A minibinder against a bacterial N-acetylglucosaminylphosphatidylinositol deacetylase

We begin with a 94-residue minibinder that lays its second and third helices, and the loop between them, against a loop-rich surface of bacterial N-acetylglucosaminylphosphatidylinositol deacetylase. Every structure here is predicted, and every outcome is computed rather than measured.

Target sequence: MEKYNKTTEFYVPDNKPLEEAIKRTTHMAILAHHDDIEIGAIDGVLQTFQKPDKWFFGVVVTDGSGSSRGGNYAHYTNEEMMVVRNLEQKKAAYLGEYGLQAFINSPSKQTKDPQDTVVVEEIRKMILDAQPEVLYTHNLADKHDTHIGVVTKTIKALRLLPKDKRPKKLYAVEVWRDLDWLNDDEKVAFSVGGRPNLTNSLVEVFDSQIDGAKRYDLAAIGRRLANATFATAHALDQSDQVVNGMDLTPLIEDDSLDMVTFILDAIDRFRLDVEQKIRKIL

Starting binder: MTVDEIVERVKNSKDLKDEKDKEILRADSKRLKDVLEEDDFDDDEVENQKDSLVGQIKKFAPELEDVAFDIAKITVDEADKLKETAKRILKVLQ

This is the structural model for those sequences.
Amino acid sequence: MEKYNKTTEFYVPDNKPLEEAIKRTTHMAILAHHDDIEIGAIDGVLQTFQKPDKWFFGVVVTDGSGSSRGGNYAHYTNEEMMVVRNLEQKKAAYLGEYGLQAFINSPSKQTKDPQDTVVVEEIRKMILDAQPEVLYTHNLADKHDTHIGVVTKTIKALRLLPKDKRPKKLYAVEVWRDLDWLNDDEKVAFSVGGRPNLTNSLVEVFDSQIDGAKRYDLAAIGRRLANATFATAHALDQSDQVVNGMDLTPLIEDDSLDMVTFILDAIDRFRLDVEQKIRKIL
Amino acid sequence: MTVDEIVERVKNSKDLKDEKDKEILRADSKRLKDVLEEDDFDDDEVENQKDSLVGQIKKFAPELEDVAFDIAKITVDEADKLKETAKRILKVLQ
């Protein structure tokens, strides 16, 4: 096993030894904030939940110190919020029966610093030890700088590994834009409906974020319901809830592929589709 | 709205009568002010604490929804304006 930073914390919901917990991983998520996994990478949780030989490893990169806090949390210090956010994530990991939860505990400013290599190296070590088949992270076309920091550092970390040590699939998920800017035939549609009591509960444990002005629980549920019908990748409704993703796998199969060019080409294909349809009908 | 207009609306709000609500708004205002007073503040933390203040104003004082919207529009590029707003809201709720 690799040696991890003193600030990195691991939580093993079933109390197995850490080496066993990390090595059993099949599906892994590396996302910025507490709750990002449960909102966007929920497919990984469902693919592994109570399945033989399938285990989910959730990684939260930031320390939660700058989190929003309203209502009953309005008087909490940054340090108190870090404790609350950590506990909430552990509740989700326990409820979702994750094989392992990690907290890199990077400040948001460090996470989005392009000169930082500490977070990149920590991610590289976790991926090397876990050897996931499938990895979920943020998308490059995110509106939140810290999410962009996580996905760029994750791809950098993957590119430091030999190709036979990389996951077979790398998927991006989006909290804010929900991939509405991407052509439908380029989306990966994850069917996430079958266990609504589980998937809803996984978002609801994040009380500190819901008790304020932002109803992330309602937003997540609403998007999953809407995506089930309005995604043309599912011409016939195959599930009552869908989360959309983007396949980033080419970025870890070809290290020469520029991240900025890759995402801008996808945006340009959307622009071209719009242009062609207008010109055809004018 | 100017900062003066925002502060006057908060000061004169008929919806802000409950001391528990005012205490929460003071905590939100102080926290936003404190983040903005840091030499090298984190833009994401500023936005998060602004969102907390805006959300509580909307929750406790529906008549101030337009004020909350105008506070939300003050970006980190206008950090001095946002800091002054937070400071003065804190003061008028004392």
């Amino acid at each position: 096993m690799e040696k991890y930073n003193k600030t990195t914390e691991f939580y093993v919901p079933d109390n197995k030894p850490l080496e066993e917990a990390i090595k059993r991983t099949t599906h892994m998520a590396i996302l910025a904030h507490h709750d990002d996994i449960e909102i966007g990478a929920i497919d990984g949780v469902l693919q592994t939940f109570q399945k033989p030989d399938k285990w989910f490893f959730g990684v939260v990169v930031t320390d939660g110190s700058g989190s929003s806090r309203g209502g009953n949390y309005a008087h909490y210090t940054n340090e108190e919020m870090m404790v609350v956010r950590n506990l909430e994530q552990k509740k989700a990991a326990y409820l979702g029966e994750y094989g392992l939860q990690a907290f890199i505990n990077s400040p948001s400013k460090q996470t989005k610093d392009p000169q930082d290599t500490v977070v990149v190296e920590e991610i590289r070590k976790m991926i090397l030890d876990a050897q996931p088949e499938v990895l979920y992270t943020h998308n490059l076309a995110d509106k939140h700088d810290t999410h962009i920091g996580v996905v760029t550092k994750t791809i950098k970390a993957l590119r430091l590994l030999p190709k036979d040590k990389r996951p077979k699939k790398l998927y991006a998920v989006e909290v804010w834009r929900d991939l509405d800017w991407l052509n439908d035939d380029e989306k990966v549609a994850f069917s996430v409906g079958g266990r609504p009591n589980l998937t809803n509960s996984l978002v609801e444990v994040f009380d500190s974020q819901i008790d304020g002005a932002k109803r992330y629980d309602l937003a997540a549920i609403g998007r999953r319901l809407a995506n089930a019908t309005f995604a043309t990748a599912h011409a016939l409704d195959q599930s009552d809830q869908v989360v959309n993703g983007m396949d980033l796998t080419p970025l870890i199969e070809d290290d020469s592929l520029d991240m900025v060019t890759f995402i801008l080409d996808a945006i340009d294909r959307f622009r071209l589709d719009v242009e062609q349809k207008i010109r055809k009908i004018l | 709205m100017t900062v003066d207009e925002i502060v006057e609306r908060v000061k004169n709000s008929k919806d802000l009568k409950d001391e528990k609500d005012k205490e929460i708004l003071r905590a939100d205002s102080k926290r936003l002010k404190d983040v903005l007073e840091e030499d090298d503040f984190d833009d994401d933390e500023v936005e998060n604490q602004k969102d907390s203040l805006v959300g509580q104003i909307k929750k406790f004082a529906p008549e101030l929804e337009d004020v909350a919207f105008d506070i939300a529009k003050i970006t980190v590029d206008e950090a001095d304006k946002l800091k002054e707003t937070a400071k003065r809201i804190l003061k008028v709720l004392q």

Binder helix 2 rests against target R69, A74 and H75. The acidic connecting loop meets target K109 and K112, while helix 3 follows the exposed target backbone from G66 to G70. We compare each design with the baseline, the best design so far, beginning with this one.

1. First comes F41Y, in the binder loop, where phenylalanine only grazes target K109. The design ranks higher and becomes the baseline. Tyrosine makes the same marginal contact, so the contacts don't explain the gain.

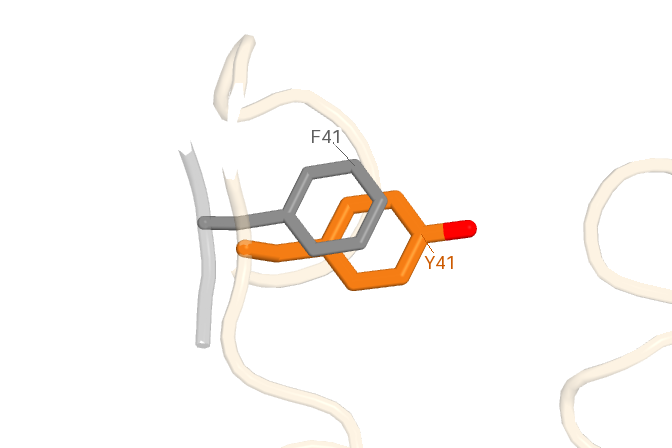
F41Y, with the old side chain gray and the new one orange; target residues, blue in other close-ups, are too distant to appear. The close-ups each come from a single predicted structure, whose polar contacts are dashed; the text follows the consensus of the predictions, so the two can differ.

2. Next we pair E45Q with Q56T in helix 3. E45 lies against target G66, while Q56 rests on target G70 and hydrogen-bonds to the G71 backbone. The predicted effect is negative, and we keep neither. Q45 retains its contact, but T56 hardly reaches either glycine. Threonine may be too short, though the lost charge at 45 could also matter.

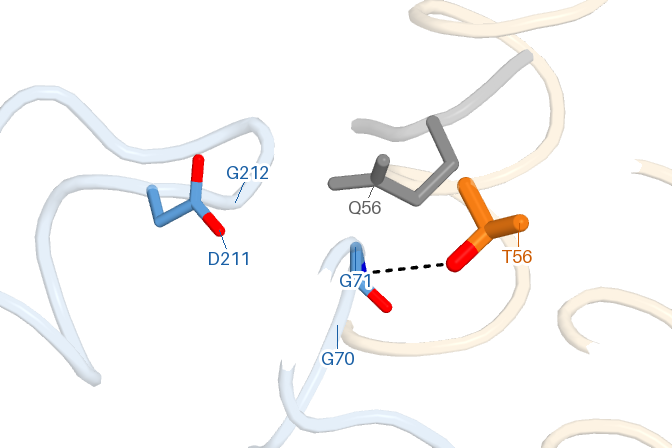
Q56T beside target G70, G71, D211 and G212.

3. Now consider E23S and E38Q. E23, in helix 2, brushes target H75, and E38, in the loop, has no consistent partner. Together they are predicted to be helpful, and both join the baseline. S23 hydrogen-bonds to H75, suggesting that a small hydroxyl fits well there, although neither mutation is tested alone.

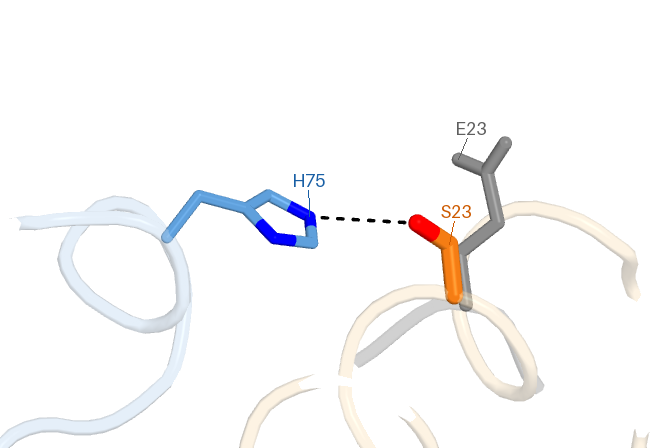
E23S beside target H75.

4. Q49Y and S52T alter two helix 3 residues that hydrogen-bond to target backbone, Q49 at G66 and S67, and S52 at R69. The modelled interaction gets weaker, so the baseline stands. Y49 rests on G66 and bonds to R69, but the original backbone bonds disappear, as does a salt bridge from binder K59 to target D211. The extra bulk probably fits this loop poorly.

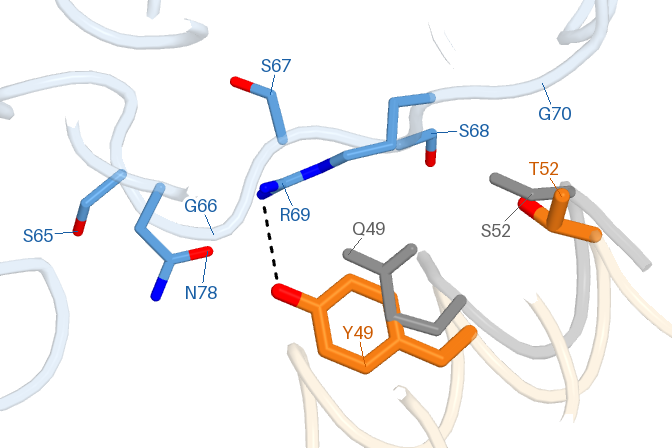
Q49Y and S52T with target S65 through G70 and N78.

5. D44E and Q56D lengthen one helix 3 side chain and shorten another. D44 forms a salt bridge with target K112 and a hydrogen bond with T146; Q56 lies on target G70. The pair is expected to help, and we carry both forward. E44 keeps its partners, bonds to target H33 and contacts H144, while D56 adds a bond to the target G71 backbone. From this design alone, either could be responsible.

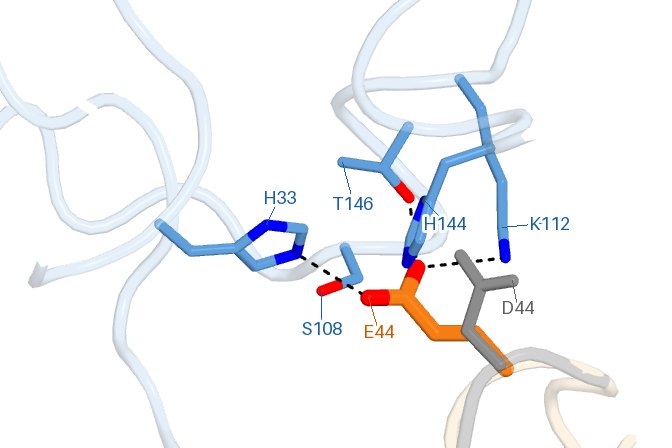
D44E among target H33, K112, H144 and T146.

6. E44D restores aspartate where glutamate touches target H33, K112, H144 and T146. The mutation is predicted to be harmless but brings no gain, so E44 stays. D44 loses only the H33 bond. Either acid apparently serves, which points to Q56D as the likelier source of the previous gain.

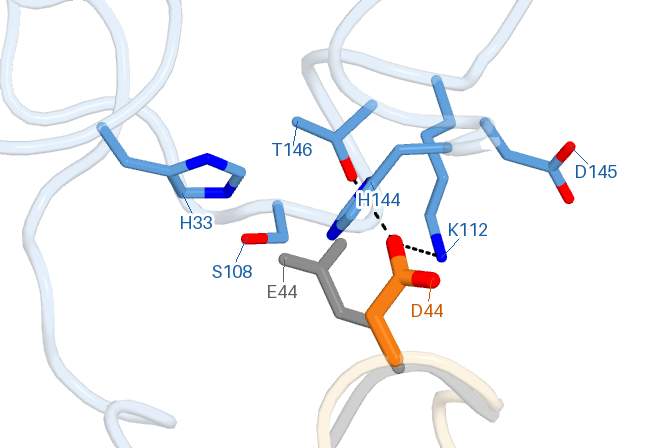
E44D among target H33, K112, H144 and T146.

7. In helix 2 we try S23D and D28R. S23 bonds to target H75 through both backbone and side chain, while D28 skims target R69 and A74. This design ranks far lower and is dropped. D23 keeps only the side-chain bond. R28 bonds to the R69 backbone, but binder R31 loses its own bond there. Crowding three arginines together may be costly, as may replacing the serine.

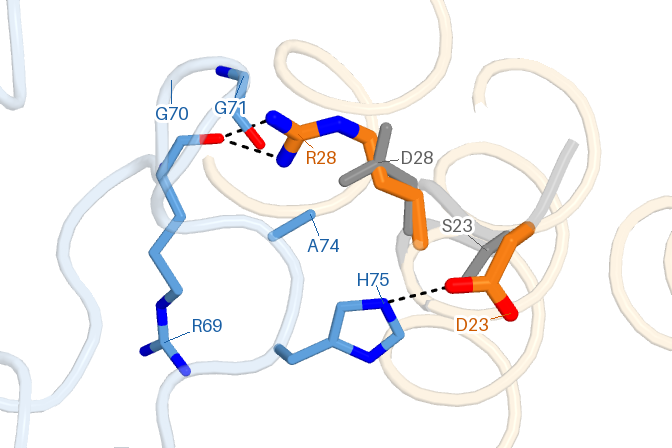
D28R and S23D with target R69, A74 and H75.

8. S52W and D56Q replace the helix 3 residues that bond to the target backbone at R69 and G71, respectively. The modelled interaction gets much weaker, and neither is kept. W52 retains the bond and spreads over target S68 through G70 and A213, but Q56 has no stable contact, and helix 2 loses several of its own. The large ring plausibly shifts the binder, though losing D56 could account for much of the effect.

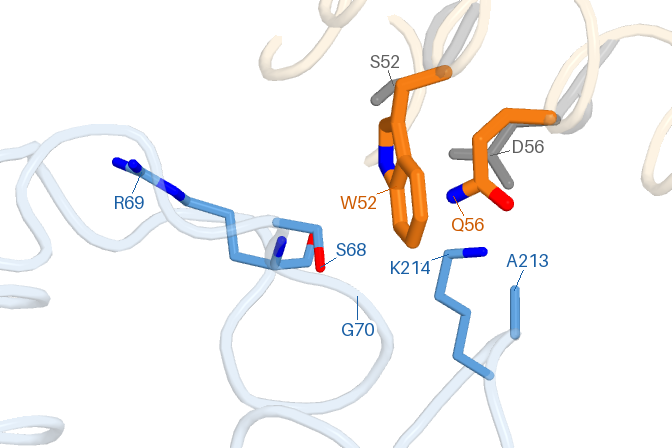
S52W and D56Q near target S68, R69, G70 and A213, with the old binder laid onto the new pose.

9. D56N swaps an acid for an amide where the binder rests on target G70 and bonds to the G71 backbone. The predicted effect is strongly negative, so D56 remains. N56 makes only glancing contact with the loop. Since the two are similar in size, the carboxylate itself seems important, perhaps as a better acceptor for a backbone NH.

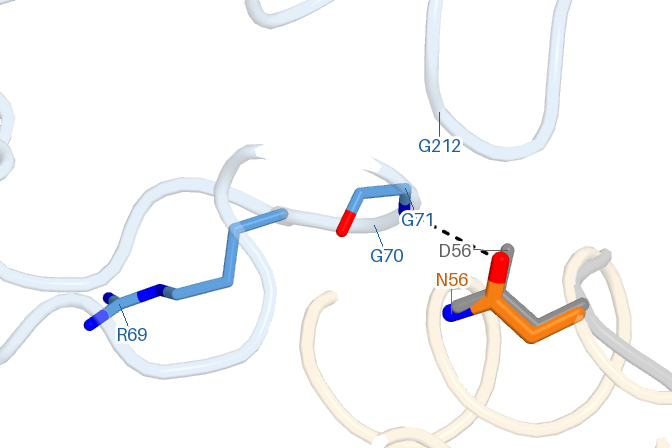
D56N beside target R69, G70, G71 and G212.

10. E44K reverses the charge of the residue that pairs with target K112 and touches H33, H144 and T146. It is expected to hurt badly, and we keep E44. The binder can no longer be placed reliably, so we cannot read new contacts. Repulsion from K112 is a likely cause.

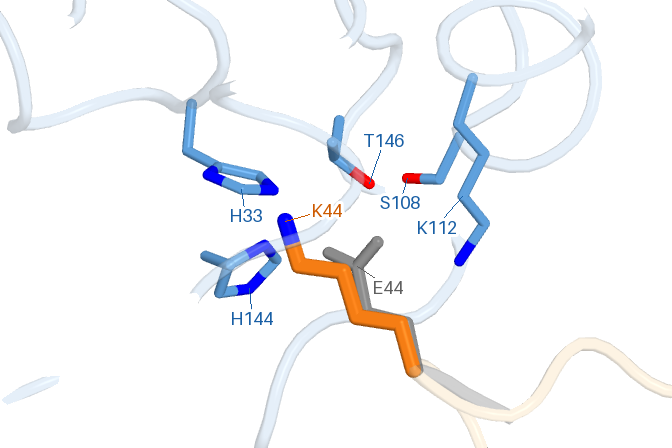
E44K laid onto the earlier design's pose, near target H33, K112, H144 and T146.

11. E45D shortens a helix 3 side chain that lies on target G66 and bonds to N78. The design ranks about the same, leaving the baseline unchanged. D45 loses the bond and scarcely meets G66, while binder D42 gains a bond to the target K109 backbone. The lost contacts may be minor, or offset by the new one.

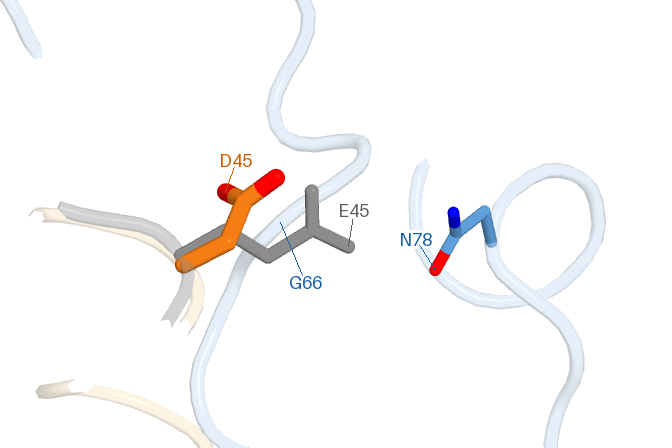
E45D with target G66 and N78.

12. Now take R31Y and D42Q. R31, in helix 2, bonds to the backbone of target R69 and A74, despite R69's like charge; D42, in the loop, forms a salt bridge with target K112. The pair is predicted to be very harmful and is set aside. Y31 lies against R69 and bonds to target N78, but both backbone bonds vanish. Q42 contacts target K109 and hydrogen-bonds to K112 without the charge pairing. Either loss could explain the drop.

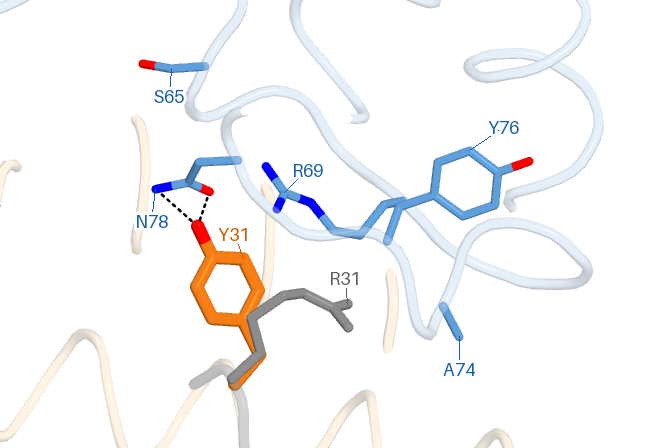
R31Y among target R69, A74, Y76 and N78.

13. K59E changes the helix 3 lysine that pairs with target D211, and K83H changes a helix 5 residue with no regular target contact. The predicted effect is roughly neutral, and the baseline holds. Neither new residue engages the target, so that salt bridge appears dispensable.

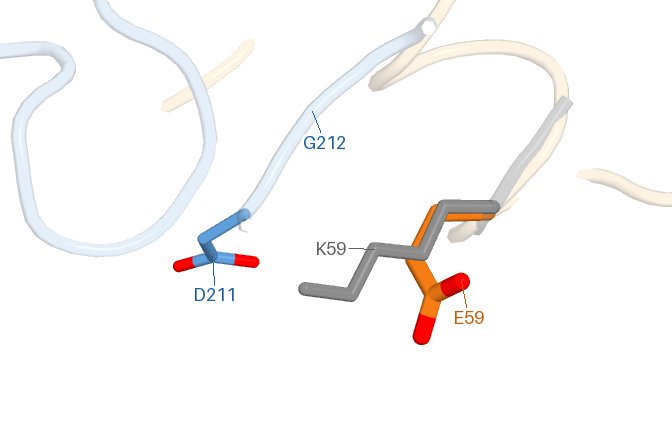
K59E near target D211 and G212.

14. S23Y enlarges the binder's partner for target H75, while E45S trims its partner for target G66 and N78. This combination ranks lower, and we leave it behind. Both side chains lose their hydrogen bonds and make only faint contact. Given that design 11 tolerates losing the N78 bond, tyrosine is a reasonable suspect, but E45S also removes a charge.

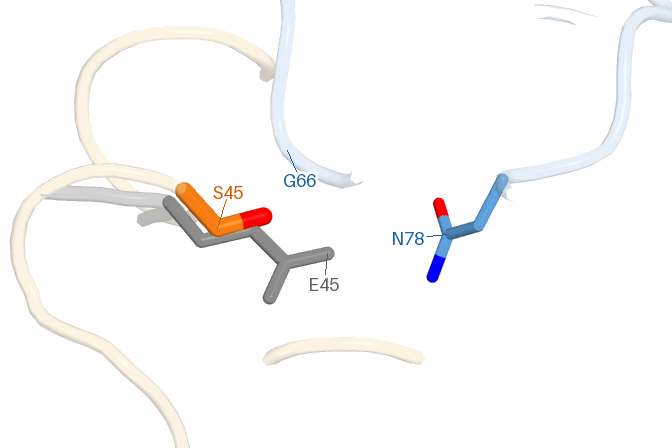
E45S with target G66 and N78.

15. A27T and N48T put a threonine in each contacting helix. A27 nestles against target A74 and H75, while N48 bonds to the target G66 backbone and contacts S68. The modelled interaction gets far weaker, so we take neither. T27 bonds to H75 but leaves A74, and T48 touches S68 with no hydrogen bonds. Branched threonine may be too bulky at 27, too short at 48, or both.

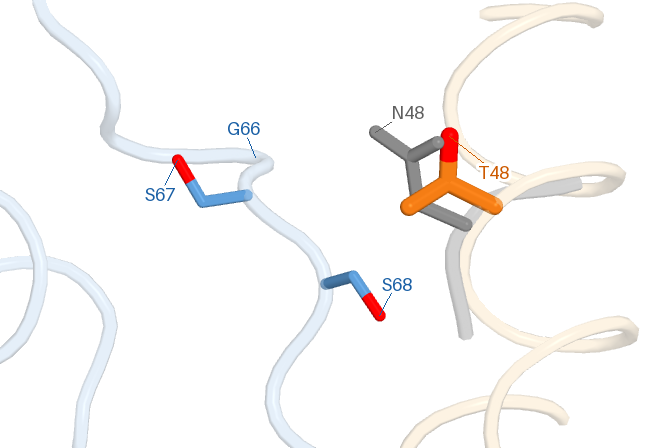
N48T beside target G66, S67 and S68.

The best overall is design 5, carrying E23S, E38Q, F41Y, D44E and Q56D. It ranks far higher than the start, and its interface is predicted with confidence.

Final binder: MTVDEIVERVKNSKDLKDEKDKSILRADSKRLKDVLEQDDYDDEEVENQKDSLVGDIKKFAPELEDVAFDIAKITVDEADKLKETAKRILKVLQ

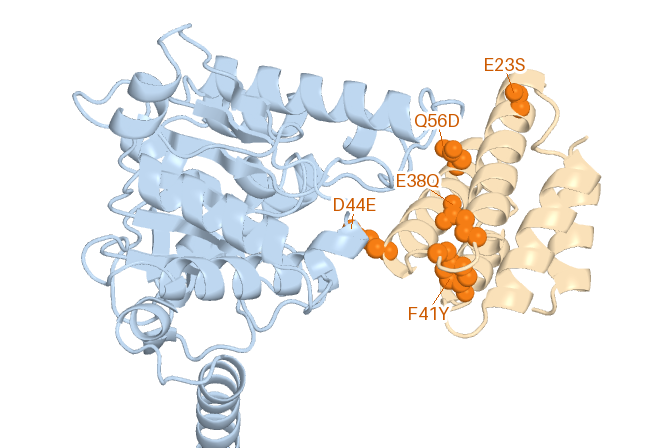
The final complex, with the target pale blue, the binder pale orange and side chains that differ from the start as orange spheres.

So what does this target want? Most clearly, the predictions favor two acids on the binder: aspartate at 56, against target G70 and G71, and glutamate or aspartate at 44, beside target K112. Paired mutations give less direct support for small residues at 23 and 27, facing target H75, and for an acid at 42. They likewise favor keeping binder R31, N48, Q49 and S52, which hydrogen-bond to the target's exposed backbone. Binder position 45 accepts either acid, and the salt bridge from 59 seems optional.

The predictions argue against lysine at 44 and a neutral residue at 56. More tentatively, they disfavor arginine at 28 and added bulk along the target's glycine-rich loop, where designs that gain new contacts but lose existing backbone hydrogen bonds rank lower.